Biochemist: Which surface does this 90-residue minibinder cover? The target is a bacteriophage T5 Orf172 DNA-binding domain-containing protein from an unclassified Methylobacterium, possibly just one domain of it.

Target sequence: MSIGSTPDAGITRERRPTHVYLIARRVGVAMHAPVRIGVTDDISGEMATIQACCPFEATLIHAVRFPDGLVVANLLQGKFADHHLLRALGRGWYDMAPAEALTGLLAQLDAILALNGVSDEERLTVLNFLDAGSDAQEALRFLTSYVGADR

Starting binder: MDHLSDEDQERVFKIIKMILQSVFKIIQMFRAAGKGPGELKELEKEIEDFVKKIIEEKVAKNNPHFSKDDIQEIFDFTLKQAMILKKDML

The predicted pose of the binder on its target:
């Protein structure tokens, strides 16, 4: 069963960094279709929740902590809507190879930074940091410095 | 690639992930240098050469039990993903 995003019925939400993740079906140590696309504040807790409801073993492909993670995930899910296995596996699972999903995630992260007016030079710096690290605190400091809440 | 052992598939995926992250950087540097549609063939060749080099060095050399068809399949899939990434970023 897919776990949806937060409800929006009159509840004010603050923008804050979340993890955009890709999770795959695991067979032995290998990763296979299908892939789950989602967001969470807590990767470990999300993995446990997904595993409890999932008819196969699940494993993390990649996760990125990002200020607009929900927007990234929603756009990526829309891009892959034709692959959505809603009837078979519920919300959030897509019939695609892990590398195809990773390709889409990278492109979507780039597109969101472009929409926020981050220059190509700044995007290279920010995205290299995101690619290199899972250190949420340092990623947040870099993003605050370059995308800037004060600008 | 489904016919490879689970361990081989995992190792190949990690190399594919590394390649795609590197291609992402190559495309970003292309844009940062101010290059555009007139230089797309140069970019495509750079990406293809990079993918070929890494598959040869990190997959083919390290896995002599892979057939030529296995190596070709891995290369074709990886290059296809790299070109999709290029299209989406440009």

Structural biologist: It covers the target's strands and loop around Val29, Met31 and His62, and a helical face including Ala99, Thr103, Leu106, Asp110 and Leu124. The binder lays its first and third helices against them. All the structures and outcomes here are computed, not measured.

Biochemist: Take F13Q/M29L. In the binder's first helix, Phe13 packs against the target's Met31, Ile61, Pro98 and Ala99, while Met29 has no steady partner. Is predicted binding better?

Structural biologist: No, far worse, and no reliable pose emerges. Glutamine probably cannot replace an aromatic ring in that hydrophobic patch, though M29L may contribute.

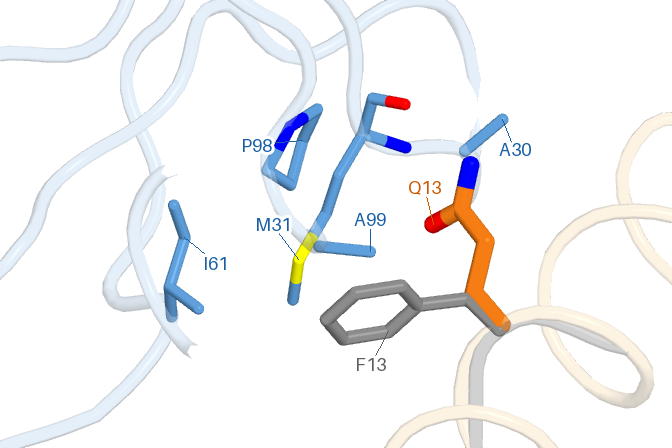
F13Q overlaid on the earlier pose near Met31, Ile61, Pro98 and Ala99, with the old side chain gray, the new one orange and target residues blue. The close-ups each come from a single predicted structure, whose polar contacts are dashed; the text goes by what most predictions agree on, which may be fewer bonds.

Biochemist: In K25F/F77Y, the binder's Lys25 grazes the target's Leu124, Asn128 and Asp131, and Phe77, in the third helix, rests on Ala99 and Glu100. Weaker or stronger in the model?

Structural biologist: Much weaker, with no dependable placement. A ring may suit Lys25's partly polar surroundings poorly, or tyrosine's hydroxyl may lack room.

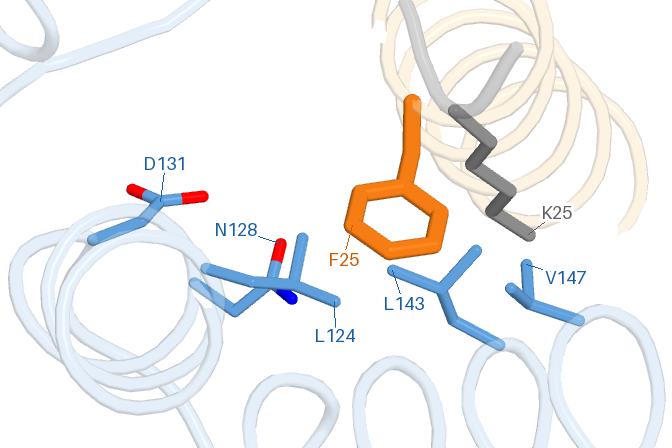
K25F with the target's Leu124, Asn128 and Asp131.

Biochemist: F13E/A32R changes Phe13 again, plus Ala32, which brushes the target's Asp120 and Glu121. Does predicted binding drop?

Structural biologist: Yes, steeply, and the pose is uncertain. Arginine might suit those acids, but burying a carboxylate in Phe13's patch is likely to be costly.

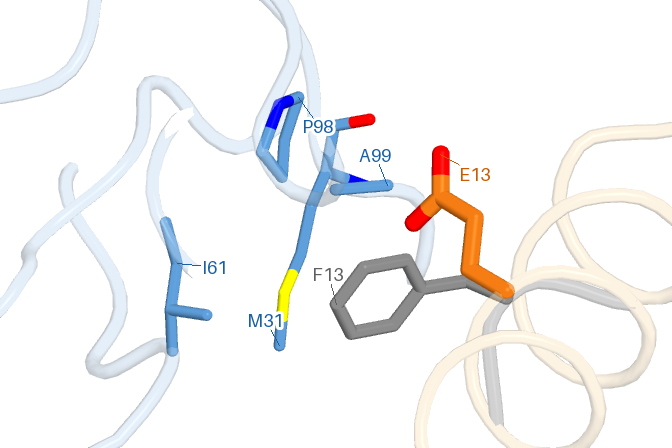
F13E overlaid on the earlier pose near the target's Met31, Ile61, Pro98 and Ala99.

Biochemist: The binder's Glu7 and Glu10 both lean on the target's Val29. Does E7D/E10K improve the prediction?

Structural biologist: No, it is far worse. Lys10 still meets Val29, but the shorter Asp7 hardly reaches it. The binder shifts, and its Ile84 leaves the target's Thr103. Lost reach or reversed charge could be responsible.

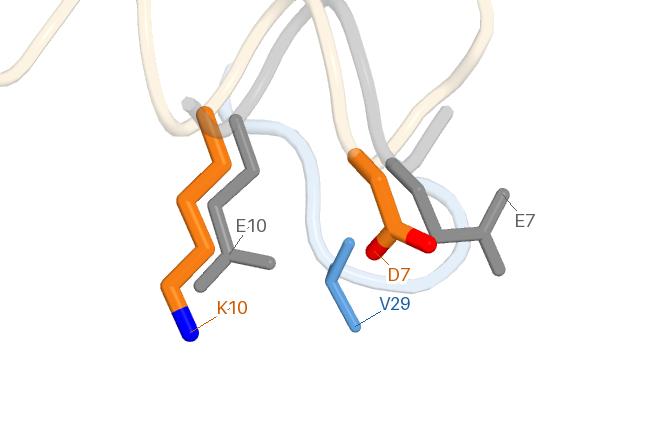
E7D/E10K beside the target's Val29.

Biochemist: F24M/M29F replaces Phe24, which lies on the target's Leu106, Asp110 and Leu127, and the unpartnered Met29. Is the computed binding weaker or stronger?

Structural biologist: Far weaker, without a trustworthy pose. Methionine may cover those leucines less well, or the new ring at 29 may interfere.

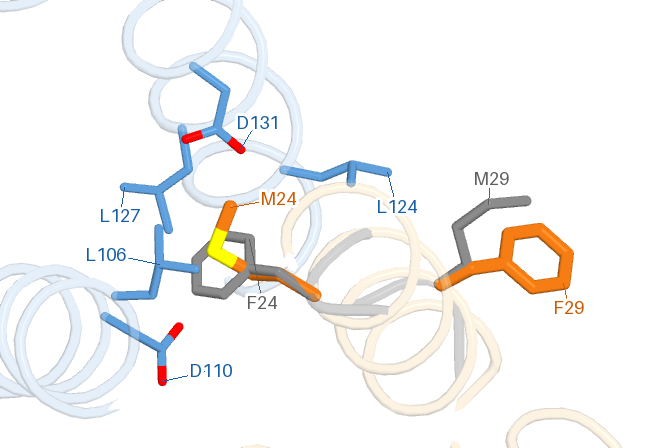
F24M/M29F overlaid on the earlier pose near the target's Leu106, Asp110, Leu124 and Leu127.

Biochemist: Judge Q9L/R31D. The binder's Gln9 hydrogen-bonds to the target's His32, and Arg31 forms salt bridges with Asp110 and Asp120, close to the like-charged Arg123. Does modelled binding fall?

Structural biologist: Yes, sharply, and the binder finds no convincing position. Leucine cannot make that hydrogen bond, and aspartate would face two acids, so both are plausible causes.

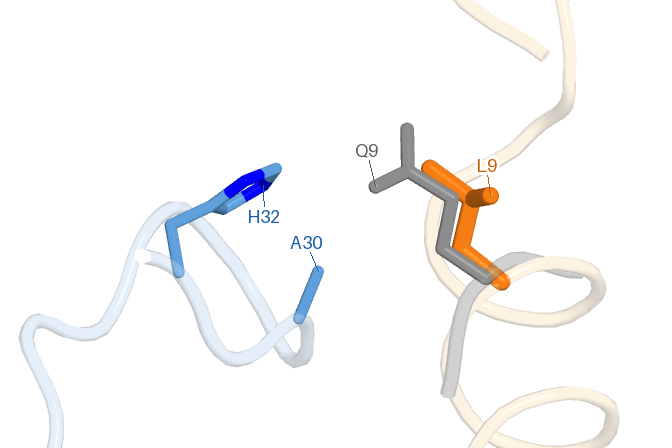
Q9L overlaid on the earlier pose near the target's Ala30 and His32.

Biochemist: Q9H/F13N alters that His32 partner and the ring in the hydrophobic patch. Is it predicted to bind better?

Structural biologist: No, far worse, with the pose unresolved. Every polar replacement for Phe13 has now fared badly, which suggests the patch needs nonpolar bulk, although each came with another mutation.

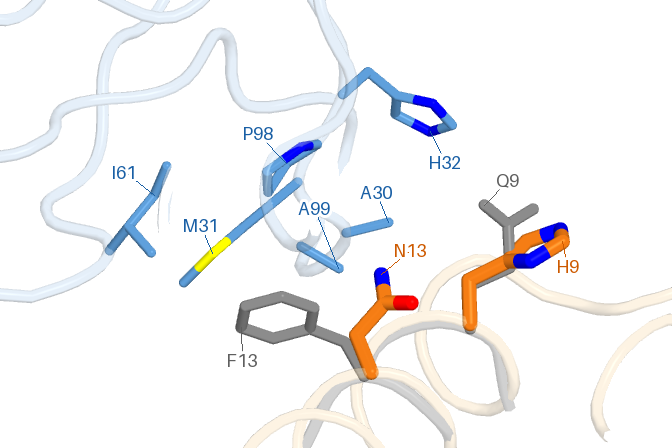
Q9H/F13N overlaid on the earlier pose near the target's Met31, His32, Ile61 and Pro98.

Biochemist: In D6E/Q21I, the binder's Asp6 sits against the target's Ala30, and Gln21 skims His62, Leu106 and Asp131. Weaker or stronger, by prediction?

Structural biologist: Much stronger, so this becomes the current lead. Ile21 packs against Asp131, and Glu6 reaches Val27, despite the target's Glu57 nearby. The binder's Met1 now meets Met31, Gln9 trades His32 for the Gly28 backbone, and Glu10 pairs with Arg26, while Glu7 and Glu10 leave Val29. Longer reach at 6 and firmer packing at 21 may both help.

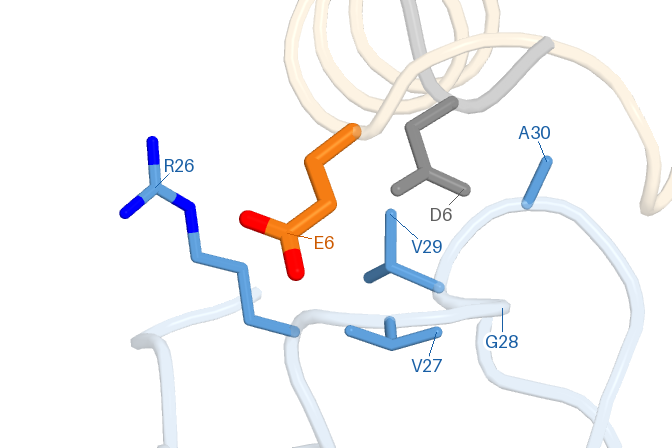
D6E beside the target's Arg26, Val27, Gly28, Val29 and Ala30.

Biochemist: Building on that lead, M1E/D88N changes Met1, on the target's Met31, and the third helix's Asp88, which pairs with Lys79 and touches Ala107. Does predicted binding drop?

Structural biologist: Yes, heavily. Glu1 has no stable contact, and Asn88 only grazes Glu100 and Thr103. The binder shifts, taking Phe13 off Pro98 and Ala99. Losing a nonpolar contact and a salt bridge probably loosens both ends of the interface.

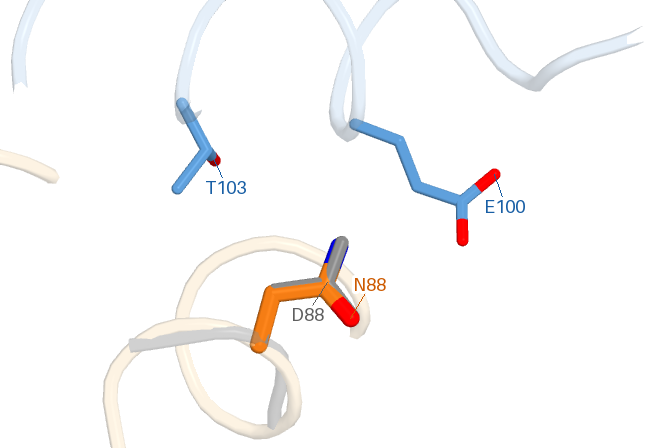
D88N near the target's Glu100 and Thr103, with the old binder overlaid on the new pose.

Biochemist: The binder's Leu85 nestles against the target's Thr103, Leu106 and Ala107, and Met89 brushes Asp110. Does L85F/M89Q model better?

Structural biologist: No, far worse. Phe85 settles on Leu102 and Thr103, Gln89 also moves to Thr103, and the displaced binder loses Phe13's contact with Ile61. The ring may be too large for leucine's place.

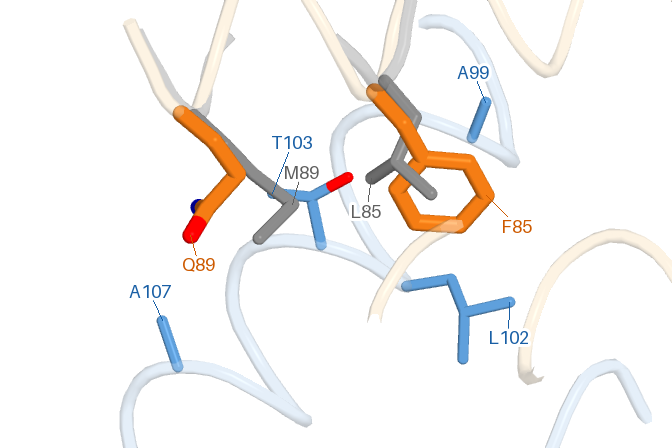
L85F/M89Q near the target's Leu102, Thr103 and Ala107, with the old binder overlaid on the new pose.

Biochemist: Q28R/M89F changes Met89 again, along with Gln28, which hydrogen-bonds to the target's Asp110 and touches Leu124. Is binding expected to be weaker or stronger?

Structural biologist: Far weaker. Neither new side chain finds a steady partner, the pose moves, and the binder's Arg31 loses both salt bridges. Another positive charge near Arg31 and the target's Arg123 may be unwelcome, though Phe89 could also be responsible.

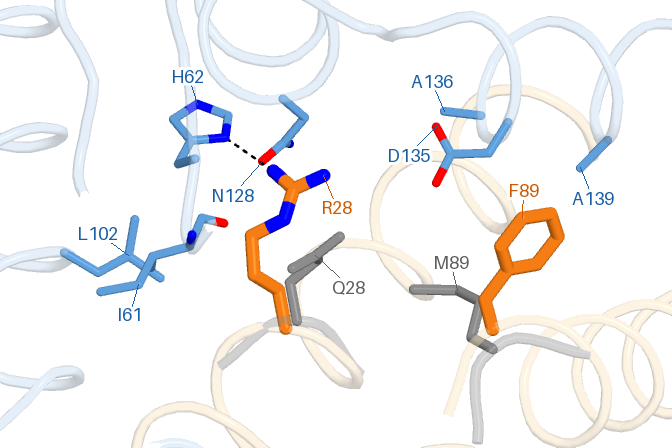
Q28R/M89F with the target's Ile61, His62, Leu102 and Asn128, the old binder overlaid on the new pose.

Biochemist: Judge I21A/Q28L, replacing Ile21, on the target's Asp131, and that same Gln28. Does computed binding decline?

Structural biologist: No, it holds about steady, and we keep the current lead. Ala21 touches the target's Ala136 and Leu140, while Leu28 packs on Arg123 and Leu124. The hydrogen bond from 28 to Asp110 looks dispensable, unless the mutations offset each other.

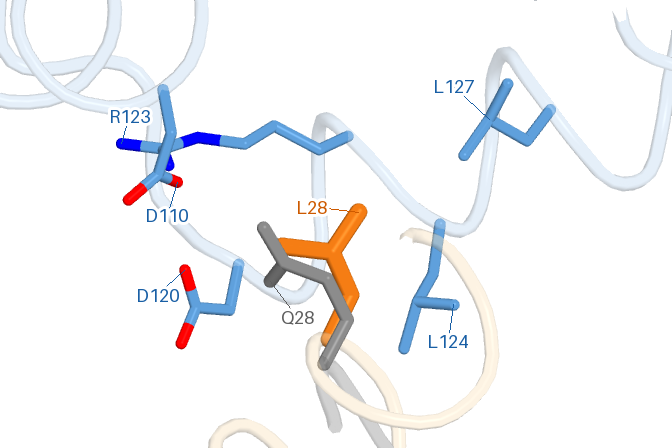
Q28L among the target's Asp110, Arg123, Leu124 and Leu127.

Biochemist: In the lead, Glu6 touches the target's Val27, and Phe77 lies on Met31, Ala97 and Ala99. Is E6D/F77Y predicted to bind better?

Structural biologist: No, far worse. Asp6 only skims the stretch from Val27 to Ala30, Tyr77 keeps just Ala99, and the contacts with Arg26 and Gly28 disappear. Both mutants carrying Tyr77 fare poorly, which casts suspicion on the hydroxyl, but shortening residue 6 may matter too.

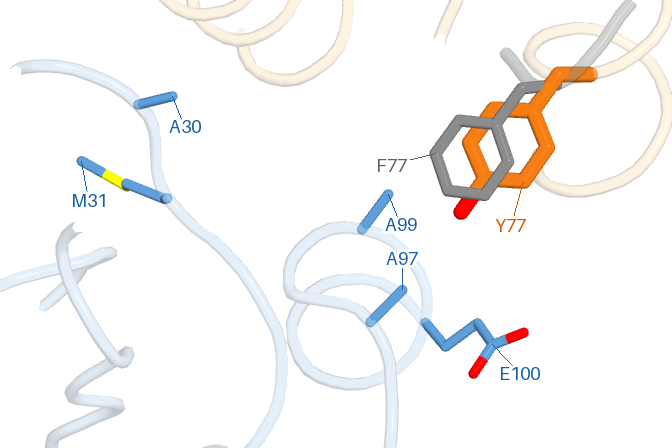
F77Y near the target's Met31, Ala97, Ala99 and Glu100.

Biochemist: R31N/Q81K replaces Arg31, bridging the target's Asp110 and Asp120, and Gln81, which rests on Glu100. Weaker or stronger in the prediction?

Structural biologist: Much weaker, with no credible pose. Lysine might complement Glu100, but asparagine has neither arginine's reach nor its charge. As with R31D, lost salt bridges are a likely cause.

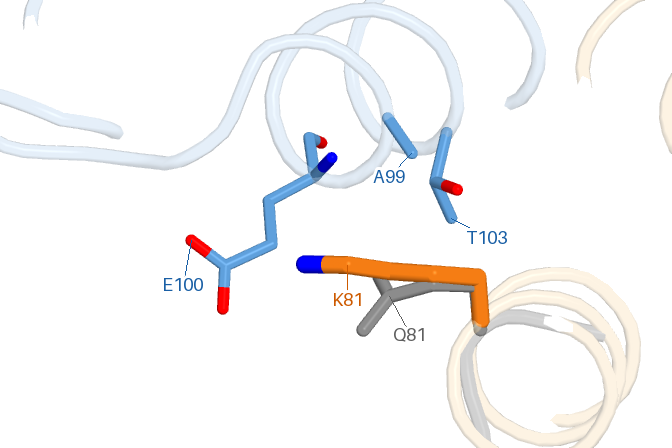
Q81K overlaid on the earlier pose near the target's Ala99, Glu100 and Thr103.

Biochemist: Judge F24K/Q28K. Phe24 covers the target's Leu106, Asp110 and Leu127, and Gln28 meets Asp110 and Leu124. Does modelled binding drop?

Structural biologist: Yes, a long way, and no pose is reliable. A slender lysine may cover the leucines poorly, and Lys28, like Arg28, puts positive charge near the target's Arg123.

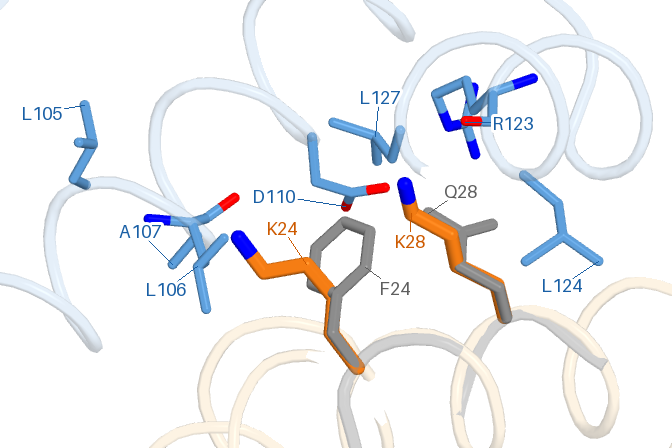
F24K/Q28K overlaid on the earlier pose near the target's Leu106, Asp110, Arg123 and Leu127.

Biochemist: The lead's Lys25 touches the target's Leu124 and hydrogen-bonds to Asn128, while Ile74, in the third helix, contacts Met31. Does K25Y/I74N improve predicted binding?

Structural biologist: No, it is far worse, and the placement is uncertain. Neither aromatic at 25 has helped in its pairing, and asparagine at 74 probably gives up useful nonpolar packing.

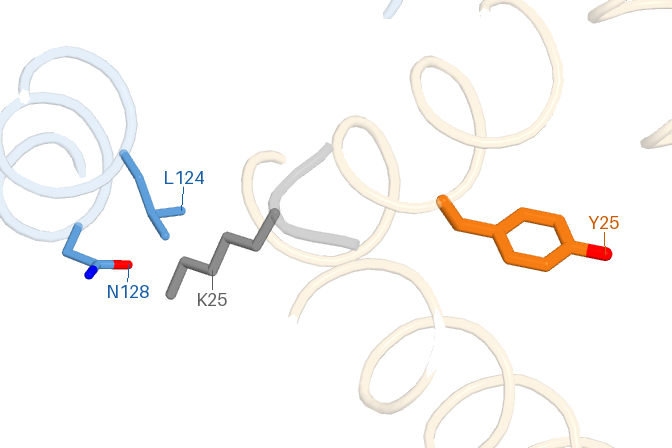
K25Y overlaid on the earlier pose near the target's Leu124 and Asn128.

Biochemist: In Q9N/L20Q, Gln9 bonds to the target's Gly28 backbone, and Leu20 packs against Ala99 and Leu102. Weaker or stronger, as computed?

Structural biologist: Far weaker, again without a settled pose. Asparagine may fall short of its partner, and glutamine brings a polar amide into a hydrophobic contact.

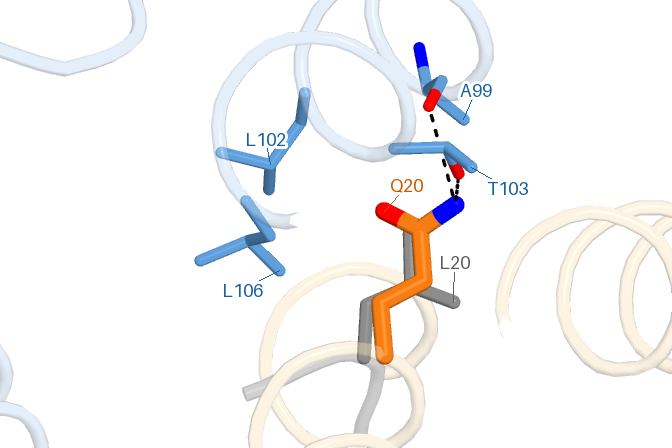
L20Q beside the target's Ala99, Leu102, Thr103 and Leu106.

Biochemist: Judge F24R/Q28A, again replacing the ring on the target's Leu106, Asp110 and Leu127 and the amide by Asp110 and Leu124. Does predicted binding drop?

Structural biologist: No, it climbs, and this becomes the current lead. Arg24 keeps contact with both leucines, hydrogen-bonds to the Leu106 backbone and forms a salt bridge with Asp131. Ala28 still touches Leu124. The binder's Gln9 returns to His32 and Glu10 to Val29, while Met1 leaves Met31.

Arginine's long, flat-tipped side chain seems to combine packing with polar bonds, and alanine may give it room. The mutant with Lys24 also carried Lys28, so we cannot credit arginine alone.

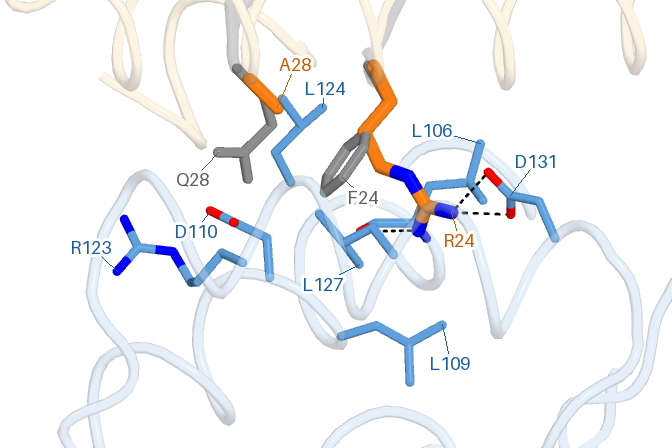
F24R/Q28A among the target's Leu106, Asp110, Leu124, Leu127 and Asp131.

Biochemist: Which design is best overall?

Structural biologist: That one, carrying D6E/Q21I/F24R/Q28A. It is predicted to bind far better than the start, and its interface is modelled with confidence.

Final binder: MDHLSEEDQERVFKIIKMILISVRKIIAMFRAAGKGPGELKELEKEIEDFVKKIIEEKVAKNNPHFSKDDIQEIFDFTLKQAMILKKDML

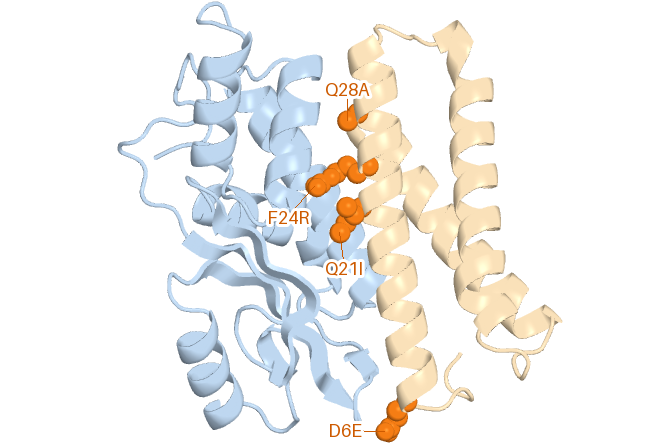
The whole final complex, with the target pale blue, the binder pale orange and side chains that differ from the start as orange spheres.

Biochemist: So what does this target want from a binder?

Structural biologist: The predictions favor a hydrophobic center with well-placed charges around it, though paired mutations leave individual roles inferred. Keep the binder's Phe13 on the target's Met31, Ile61, Pro98 and Ala99, Leu20 and Phe77 near Ala99, and Leu85 against Thr103, Leu106 and Ala107.

Around those, they favor binder Arg24 reaching Asp131, Arg31 by Asp110 and Asp120, and Asp88 paired with Lys79. Glu6 and Gln9 suit the target's Val27 to His32 stretch, and a small or medium nonpolar residue suits 21 and 28. Binder Lys17 bonds to His62 and the Ile61 backbone, and Gln81 to Thr103, but Lys17 is never varied.

The predictions argue against polar residues at binder positions 13, 20 and 74, aromatics at 25 and 85, tyrosine at 77, positive charge at 28, and removing the charge at 31 or 88.